# Designing a minibinder for ribosomal protein uS7

The starting design is a 64-residue minibinder that lays two helices against the C-terminal region of its target, small ribosomal subunit protein uS7 from Chloroherpeton thalassium.

Target sequence: MRRKAASKRLTLTDQRFNDEIIYRLINAVMIDGKKSVATKVVYDAMDIVGEKSEESALDVFHKAMTNISPVVEVRGKRVGGATYQIPMEVRAERRVALALRWLKKYSESRSGKSMATRLAAEILDASNSQGSAVKKREEVHKMAEANKAFSHFRF

Starting binder sequence: GGSPEVEIYKRLLEIVKASMRILMDIFNYATREGDLELAQRTLAIFKVLHAIKNELERRIRERQ

Co-folded model of the target and the binder:
Amino acid sequence: MRRKAASKRLTLTDQRFNDEIIYRLINAVMIDGKKSVATKVVYDAMDIVGEKSEESALDVFHKAMTNISPVVEVRGKRVGGATYQIPMEVRAERRVALALRWLKKYSESRSGKSMATRLAAEILDASNSQGSAVKKREEVHKMAEANKAFSHFRF
Amino acid sequence: GGSPEVEIYKRLLEIVKASMRILMDIFNYATREGDLELAQRTLAIFKVLHAIKNELERRIRERQ
């Protein structure tokens, strides 16, 4: 039985949590169009998160996403044939995209038997402002800060 | 008088400025490559040279 097509925005959520960001994580984890495999990985990870936390798994996940999401980054800007490295605020849509990219990347880099256990561990660490995805966010912010400080010098 | 001393400071100032230009290139490279450690270390050195530049300029200005 298919959900109604007139609610296209609502079909952009997952079936278990009715959450847009979980839906996007499933798509980010998906390999070769195998959505059912990616869904099981994500839901198994959320089960582990829920078992290890007093908060709901969804609340922990969103806290993790907030802690991974960058606010500023350095971007190249071309002015008169030269490229300048400019610290810029990250737009909201890109913040989510970067956070999901880093969550996936650094979960894949963890040791552990299954992707579900690695993903859950990274989510739990990030919810406590720890882990490699949060470290990546801090590095991006520190580079932006360095470029801001550098811009104060006259040449 | 103070003329030889000022000339020495002017020569040192040009060396400091040239070094700062090189560090600027290194910093821009580090930023482009995402090399945070190199960027931070280069910026730290750059700040020291900038302070030396300002001191040399002050000494030149005061002795003219």
């Amino acid at each position: 039985m298919r959900r109604k097509a007139a609610s296209k925005r609502l079909t952009l959520t997952d079936q278990r949590f009715n959450d847009e960001i979980i839906y996007r994580l499933i798509n980010a984890v998906m390999i070769d169009g195998k959505k059912s495999v990616a869904t099981k990985v994500v839901y198994d990870a959320m089960d582990i998160v829920g078992e290890k936390s007093e908060e709901s798994a969804l609340d922990v996940f969103h806290k993790a996403m907030t802690n991974i999401s960058p606010v500023v980054e350095v971007r190249g800007k071309r002015v008169g044939g030269a490229t300048y490295q400019i610290p810029m605020e990250v737009r909201a849509e890109r913040r989510v995209a970067l956070a999901l990219r880093w969550l996936k990347k650094y979960s894949e880099s963890r040791s552990g038997k299954s992707m579900a256990t690695r993903l859950a561990a990274e989510i739990l660490d990030a919810s406590n402002s720890q882990g490699s995805a949060v470290k990546k966010r801090e590095e991006v912010h520190k580079m932006a800060e360095a470029n801001k400080a550098f811009s104060h010098f006259r040449f | 008088g103070g003329s030889p001393e000022v000339e020495i400071y002017k020569r040192l100032l040009e060396i400091v400025k040239a070094s700062m230009r090189i560090l600027m290139d290194i910093f821009n490279y580090a930023t482009r490559e995402g090399d945070l450690e190199l960027a931070q270390r280069t910026l730290a050195i750059f700040k020291v040279l900038h302070a030396i530049k300002n001191e040399l300029e002050r000494r030149i200005r005061e002795r003219q």

The binder's first helix contributes Met20, Met24, Phe27 and Thr31, and its second contributes Leu36, Ala39, Leu43, Phe46, Lys47 and His50. They mainly cover a target helix running through Met143, Ala146, Asn147 and Phe150, and a tail bearing Phe153 and Phe155.

All structures and binding effects here are model predictions, so experiments might show something different. Each step mutates the parent, meaning the best design so far, and is judged against it.

## Step 1

Problem: With isoleucine in place of Met20 and tyrosine in place of Phe46, is predicted binding up, down or flat?

Solution: Sharply down, with no reliable placement on the target. In the parent, both residues touch target Phe155, and Phe46 also meets Phe150 and Phe153. A hydroxyl may be unwelcome among these rings, or branched isoleucine may lack methionine's reach.

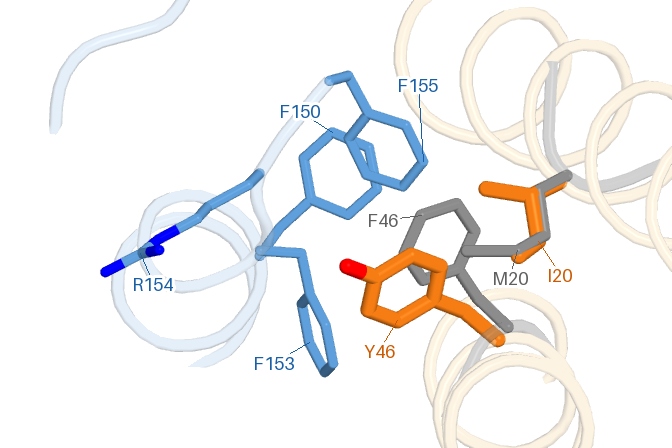
Tyr46 and Ile20 overlaid on the parent's pose near target Phe150, Phe153 and Phe155, with old side chains gray, new ones orange and target residues blue. In every panel, a dashed line is a polar contact in that particular model; the discussion ignores those that don't recur across predictions.

## Step 2

Problem: Are glutamate in place of Phe27 and lysine in place of Leu43 predicted to harm or help the complex?

Solution: They are very harmful, and the modelled pose becomes uncertain. Both original residues cover target Ala146 and Phe150, with Phe27 also reaching Asn147. Burying charges on this largely nonpolar patch is probably costly.

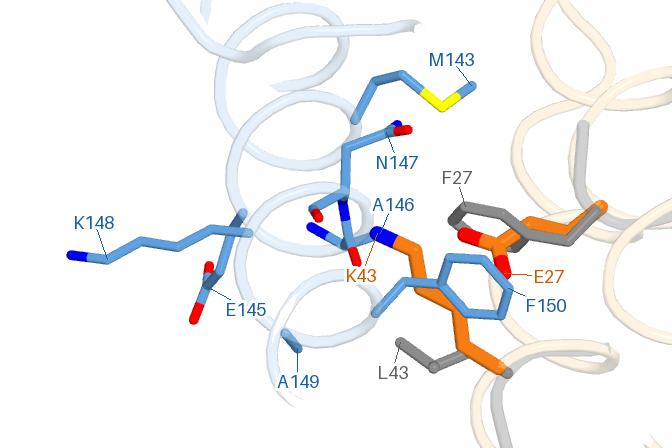
Glu27 and Lys43 overlaid on the parent's pose near target Ala146, Asn147 and Phe150.

## Step 3

Problem: If we put methionine in place of Leu43, should we expect the binder to improve?

Solution: No, expect a large decline and no dependable pose. Leu43 rests on target Ala146 and Phe150. Methionine is also hydrophobic, so this lone mutation suggests that the site needs leucine's particular shape.

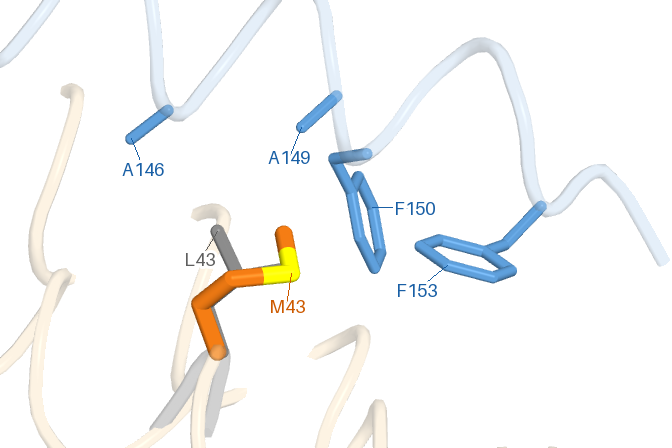
Methionine in place of Leu43, near target Ala146, Ala149, Phe150 and Phe153.

## Step 4

Problem: Does predicted binding go up, down or stay flat with serine in place of Leu36 and leucine in place of Phe46?

Solution: Far down, leaving the binder's position unresolved. Leu36 normally lies against target Glu139, Lys142 and Met143, and Phe46 against the three phenylalanines. Both replacements are smaller and could leave gaps, but their effects cannot be separated.

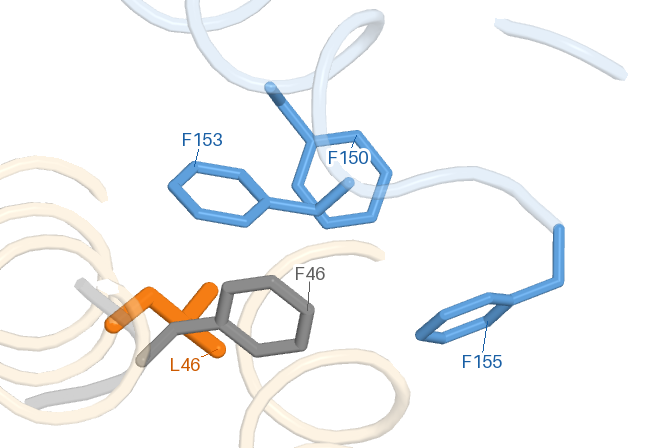
Leucine in place of Phe46, near target Phe150, Phe153 and Phe155.

## Step 5

Problem: Is tryptophan in place of Phe46 harmful or helpful to the modelled complex?

Solution: Strongly harmful, and no credible binding mode emerges. The parent's ring fits among target Phe150, Phe153 and Phe155. Since this mutation comes alone, aromatic character is evidently not enough, and the larger indole probably fits poorly.

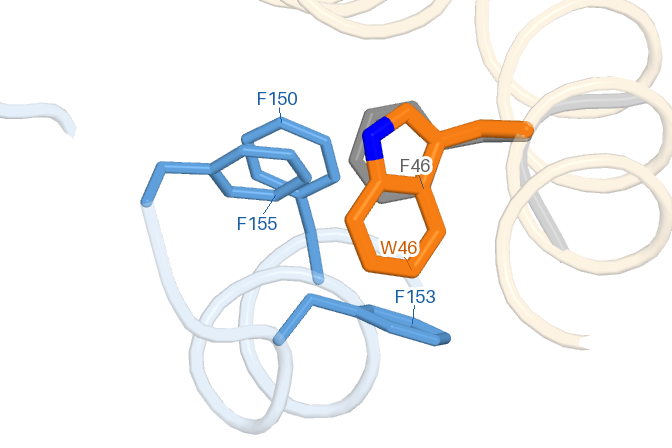
Trp46 overlaid on the parent's pose near target Phe150, Phe153 and Phe155.

## Step 6

Problem: Should we expect an improvement from glutamate in place of His50?

Solution: No, expect a decline. Glu50 still touches target Phe153, as histidine does. A carboxylate is likely a poorer partner than a ring for that aromatic face.

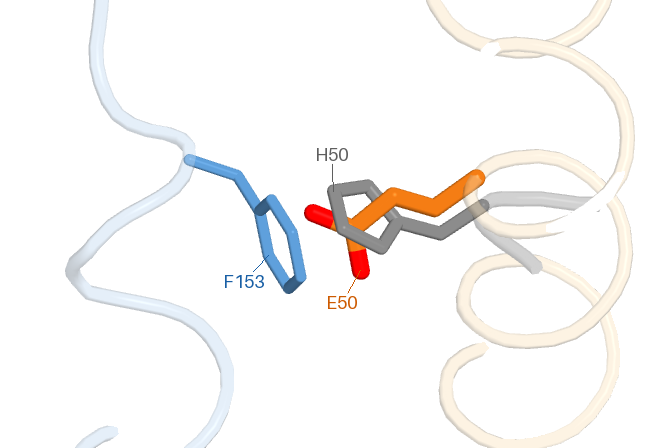
Glutamate in place of His50, beside target Phe153.

## Step 7

Problem: Up, down or flat: what is predicted for tyrosine in place of Thr31, asparagine in place of Leu36 and isoleucine in place of Phe46?

Solution: Steeply down, without a trustworthy pose. Thr31 hydrogen-bonds to target Asn147 and touches Val74, Gln85 and Met143, where tyrosine may be too bulky. The other mutations remove a hydrophobic partner for target Met143 and a ring from the phenylalanine cluster, so any of the three could be responsible.

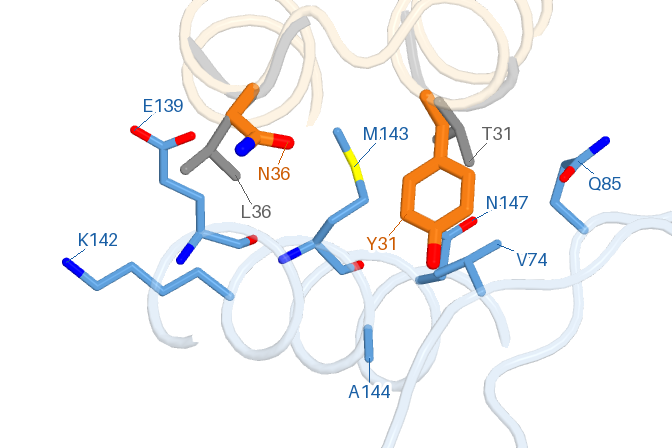
Tyr31 and Asn36 overlaid on the parent's pose near target Gln85, Lys142, Met143 and Asn147.

## Step 8

Problem: Would tyrosine in place of Phe27 and valine in place of Lys47 be expected to harm or help?

Solution: They harm greatly, and the docking becomes unreliable. Tyrosine adds a hydroxyl to the ring lying on target Ala146, Asn147 and Phe150. Valine shortens a side chain that reaches target Phe153 and is less suited to a helix. Either might explain the loss.

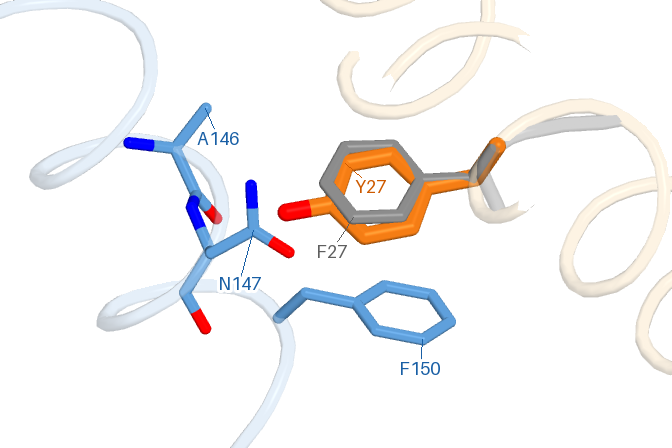
Tyr27 overlaid on the parent's pose near target Ala146, Asn147 and Phe150.

## Step 9

Problem: If we introduce lysine in place of Met24, serine in place of Thr31 and glutamate in place of Gln40, should we expect improvement?

Solution: Yes, improvement is expected, and this variant becomes the parent. Lys24 keeps methionine's contact with target Phe150 but loses Phe155. Ser31 retains target Gln85 and the hydrogen bond to Asn147 while giving up Val74 and Met143. Glu40, like glutamine, only grazes target Lys142, although their opposite charges may help. These contacts do not explain the gain or single out one mutation.

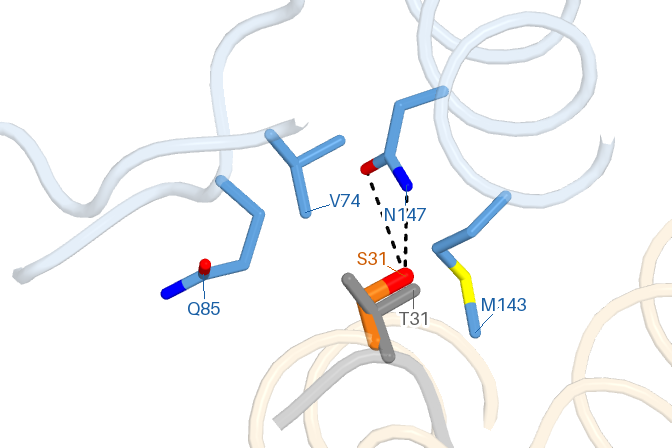
Serine in place of Thr31, near target Val74, Gln85, Met143 and Asn147.

## Step 10

Problem: Is computed binding up, down or flat with tyrosine in place of Phe27, lysine in place of Arg32 and valine in place of Leu43?

Solution: Far down, with no settled pose. Arg32 only brushes target Gln85, so suspicion falls on the two residues covering target Ala146 and Phe150. Tyrosine again brings its hydroxyl, and valine may be too short to fill leucine's space.

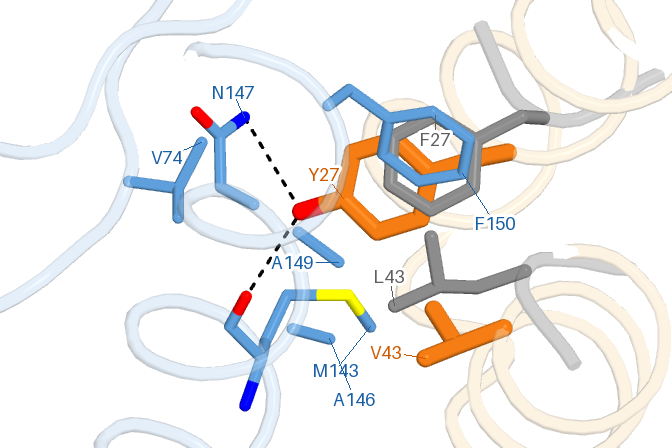
Tyrosine in place of Phe27 and valine in place of Leu43, near target Ala146, Asn147 and Phe150.

## Step 11

Problem: Is lysine in place of Asp35 predicted to be harmful or helpful?

Solution: Helpful, and it is carried forward. This residue sits in the loop between the binder's helices and makes only marginal contact with target Met143, before and after. Packing does not account for the gain. The charge reversal might suit the loop or the wider electrostatics.

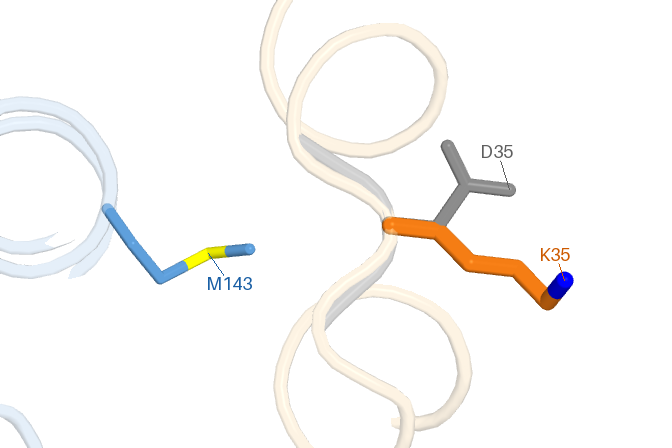
Lysine in place of Asp35, near target Met143.

## Step 12

Problem: With isoleucine in place of Ala30 and arginine in place of Leu43, should we expect a better binder?

Solution: No, expect a severe decline and an ill-defined complex. Ala30 lies at the fringe of target Met143, where isoleucine could be crowded. Arginine puts a long, charged group where leucine meets target Ala146 and Phe150, probably another mismatch for that site.

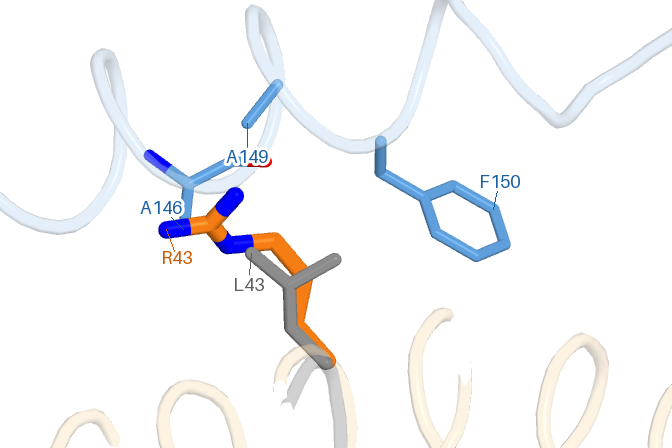
Arg43 overlaid on the parent's pose near target Ala146, Ala149 and Phe150.

## Step 13

Problem: Do isoleucine in place of Gly34 and tyrosine in place of Leu36 send predicted binding up, down or nowhere?

Solution: Down, by a wide margin. Tyr36 keeps leucine's contacts with target Glu139, Lys142 and Met143. Ile34 skims target Val74 and Lys136 as well as glycine's neighbor Met143. Lost contacts are therefore not the explanation. The loop may need glycine's backbone freedom, or tyrosine may fit awkwardly.

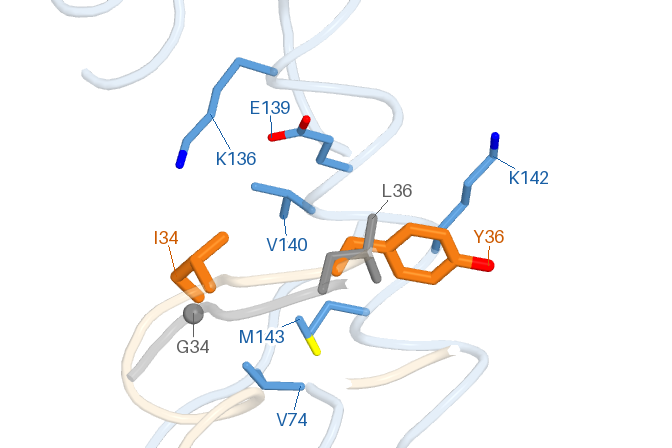
Tyrosine in place of Leu36 and isoleucine in place of Gly34, near target Val74, Lys136, Glu139, Lys142 and Met143.

## Step 14

Problem: Are alanine in place of Ser31 and aspartate in place of Glu40 harmful or helpful to the predicted complex?

Solution: Very harmful, and the binder has no convincing placement. Alanine lacks the hydroxyl with which Ser31 can hydrogen-bond to target Asn147. Aspartate shortens a residue that scarcely reaches target Lys142 and favors helices less. The hydroxyl is a plausible cause, though it is not tested alone.

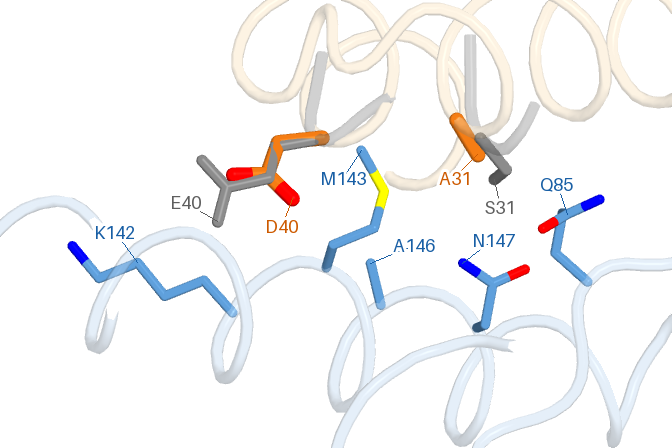
Ala31 and Asp40 overlaid on the parent's pose near target Gln85, Lys142 and Asn147.

## Step 15

Problem: Should we expect tyrosine in place of Leu36 and arginine in place of Lys47 to improve the binder?

Solution: No, expect a large decline. Tyr36 touches target Lys142 and Met143 but loses Glu139, while Arg47 keeps lysine's contact with target Phe153. Tyr36 also appears in step 13, which makes its bulky ring the likelier cause without proving it.

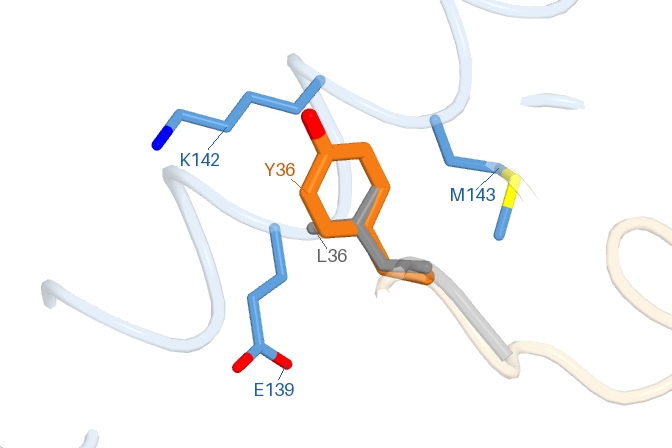
Tyrosine in place of Leu36, near target Glu139, Lys142 and Met143.

## Step 16

Problem: Up, down or flat: what is the predicted binding with lysine in place of Ile45 and tyrosine in place of His50?

Solution: Up, and both mutations enter the parent. Tyr50 stays on target Phe153, perhaps offering a broader aromatic face than histidine. Position 45 has no lasting target contact with either side chain. Elsewhere, binder Lys17 and Arg21 now lie against target Phe155, and Lys24 hydrogen-bonds to its backbone. The tail seems better held, though neither mutation can take sole credit.

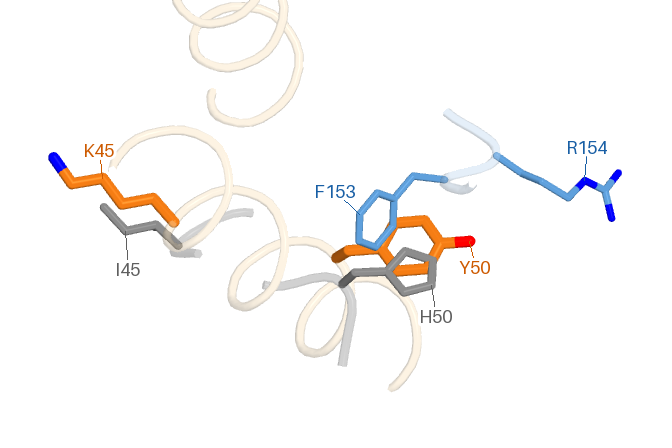
Tyrosine in place of His50 and lysine in place of Ile45, with target Phe153 and Arg154.

## Step 17

Problem: Are methionine in place of Leu36, serine in place of Ala39 and isoleucine in place of Leu43 expected to harm or help?

Solution: They harm badly, leaving the pose in doubt. In the parent, Leu36 and Ala39 meet target Met143, and Leu43 meets Ala146 and Phe150. Two altered shapes and an added hydroxyl may together spoil a close hydrophobic fit.

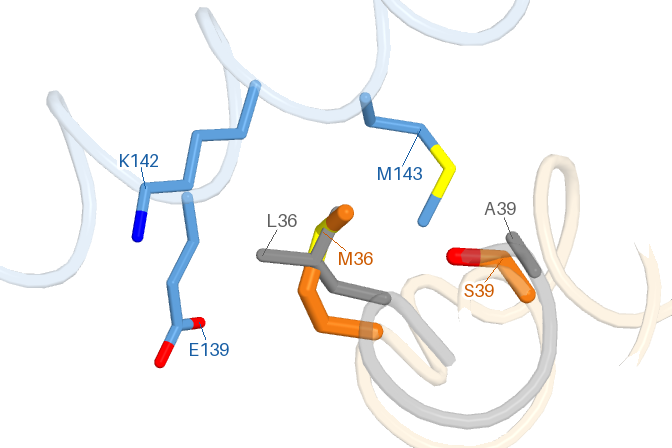
Methionine in place of Leu36 and serine in place of Ala39, near target Glu139, Lys142 and Met143.

## What this target wants

The best design comes from step 16 and carries Lys24, Ser31, Lys35, Glu40, Lys45 and Tyr50. Its predicted binding is far better than that of the start, and its interface is modelled with confidence.

Final binder sequence: GGSPEVEIYKRLLEIVKASMRILKDIFNYASREGKLELAERTLAKFKVLYAIKNELERRIRERQ

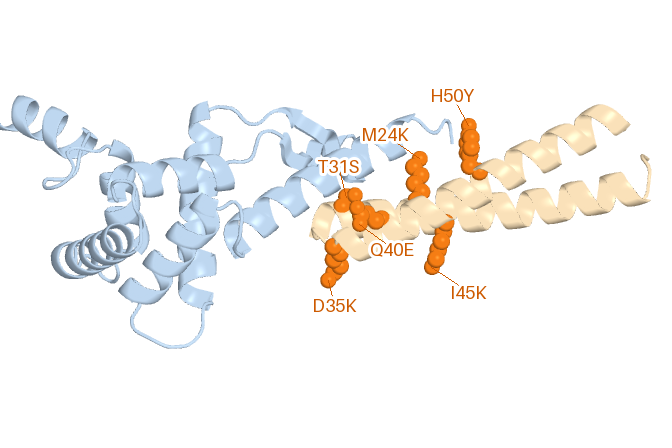
The final complex, with the target pale blue, the binder pale orange and side chains that differ from the start as orange spheres.

The predictions favor a closely fitted hydrophobic core: binder Phe27 and Leu43 over target Ala146 and Phe150, Phe46 among the three target phenylalanines, and Leu36 and Ala39 against target Met143. The evidence is firmest at 43 and 46, where even single hydrophobic substitutions lose heavily. The other core positions change only alongside further mutations.

Around this core, the predictions favor a small hydroxyl-bearing residue at binder position 31 for target Asn147, a ring at 50 alongside Lys47 for target Phe153, and lysine over aspartate at 35. Target Phe155 is met by the long side chains of binder Lys17, Met20, Arg21 and Lys53, with Lys24 bonding to its backbone.

They argue against placing charges or hydroxyls in the core, resizing or reshaping its side chains, and setting glutamate at position 50 against target Phe153.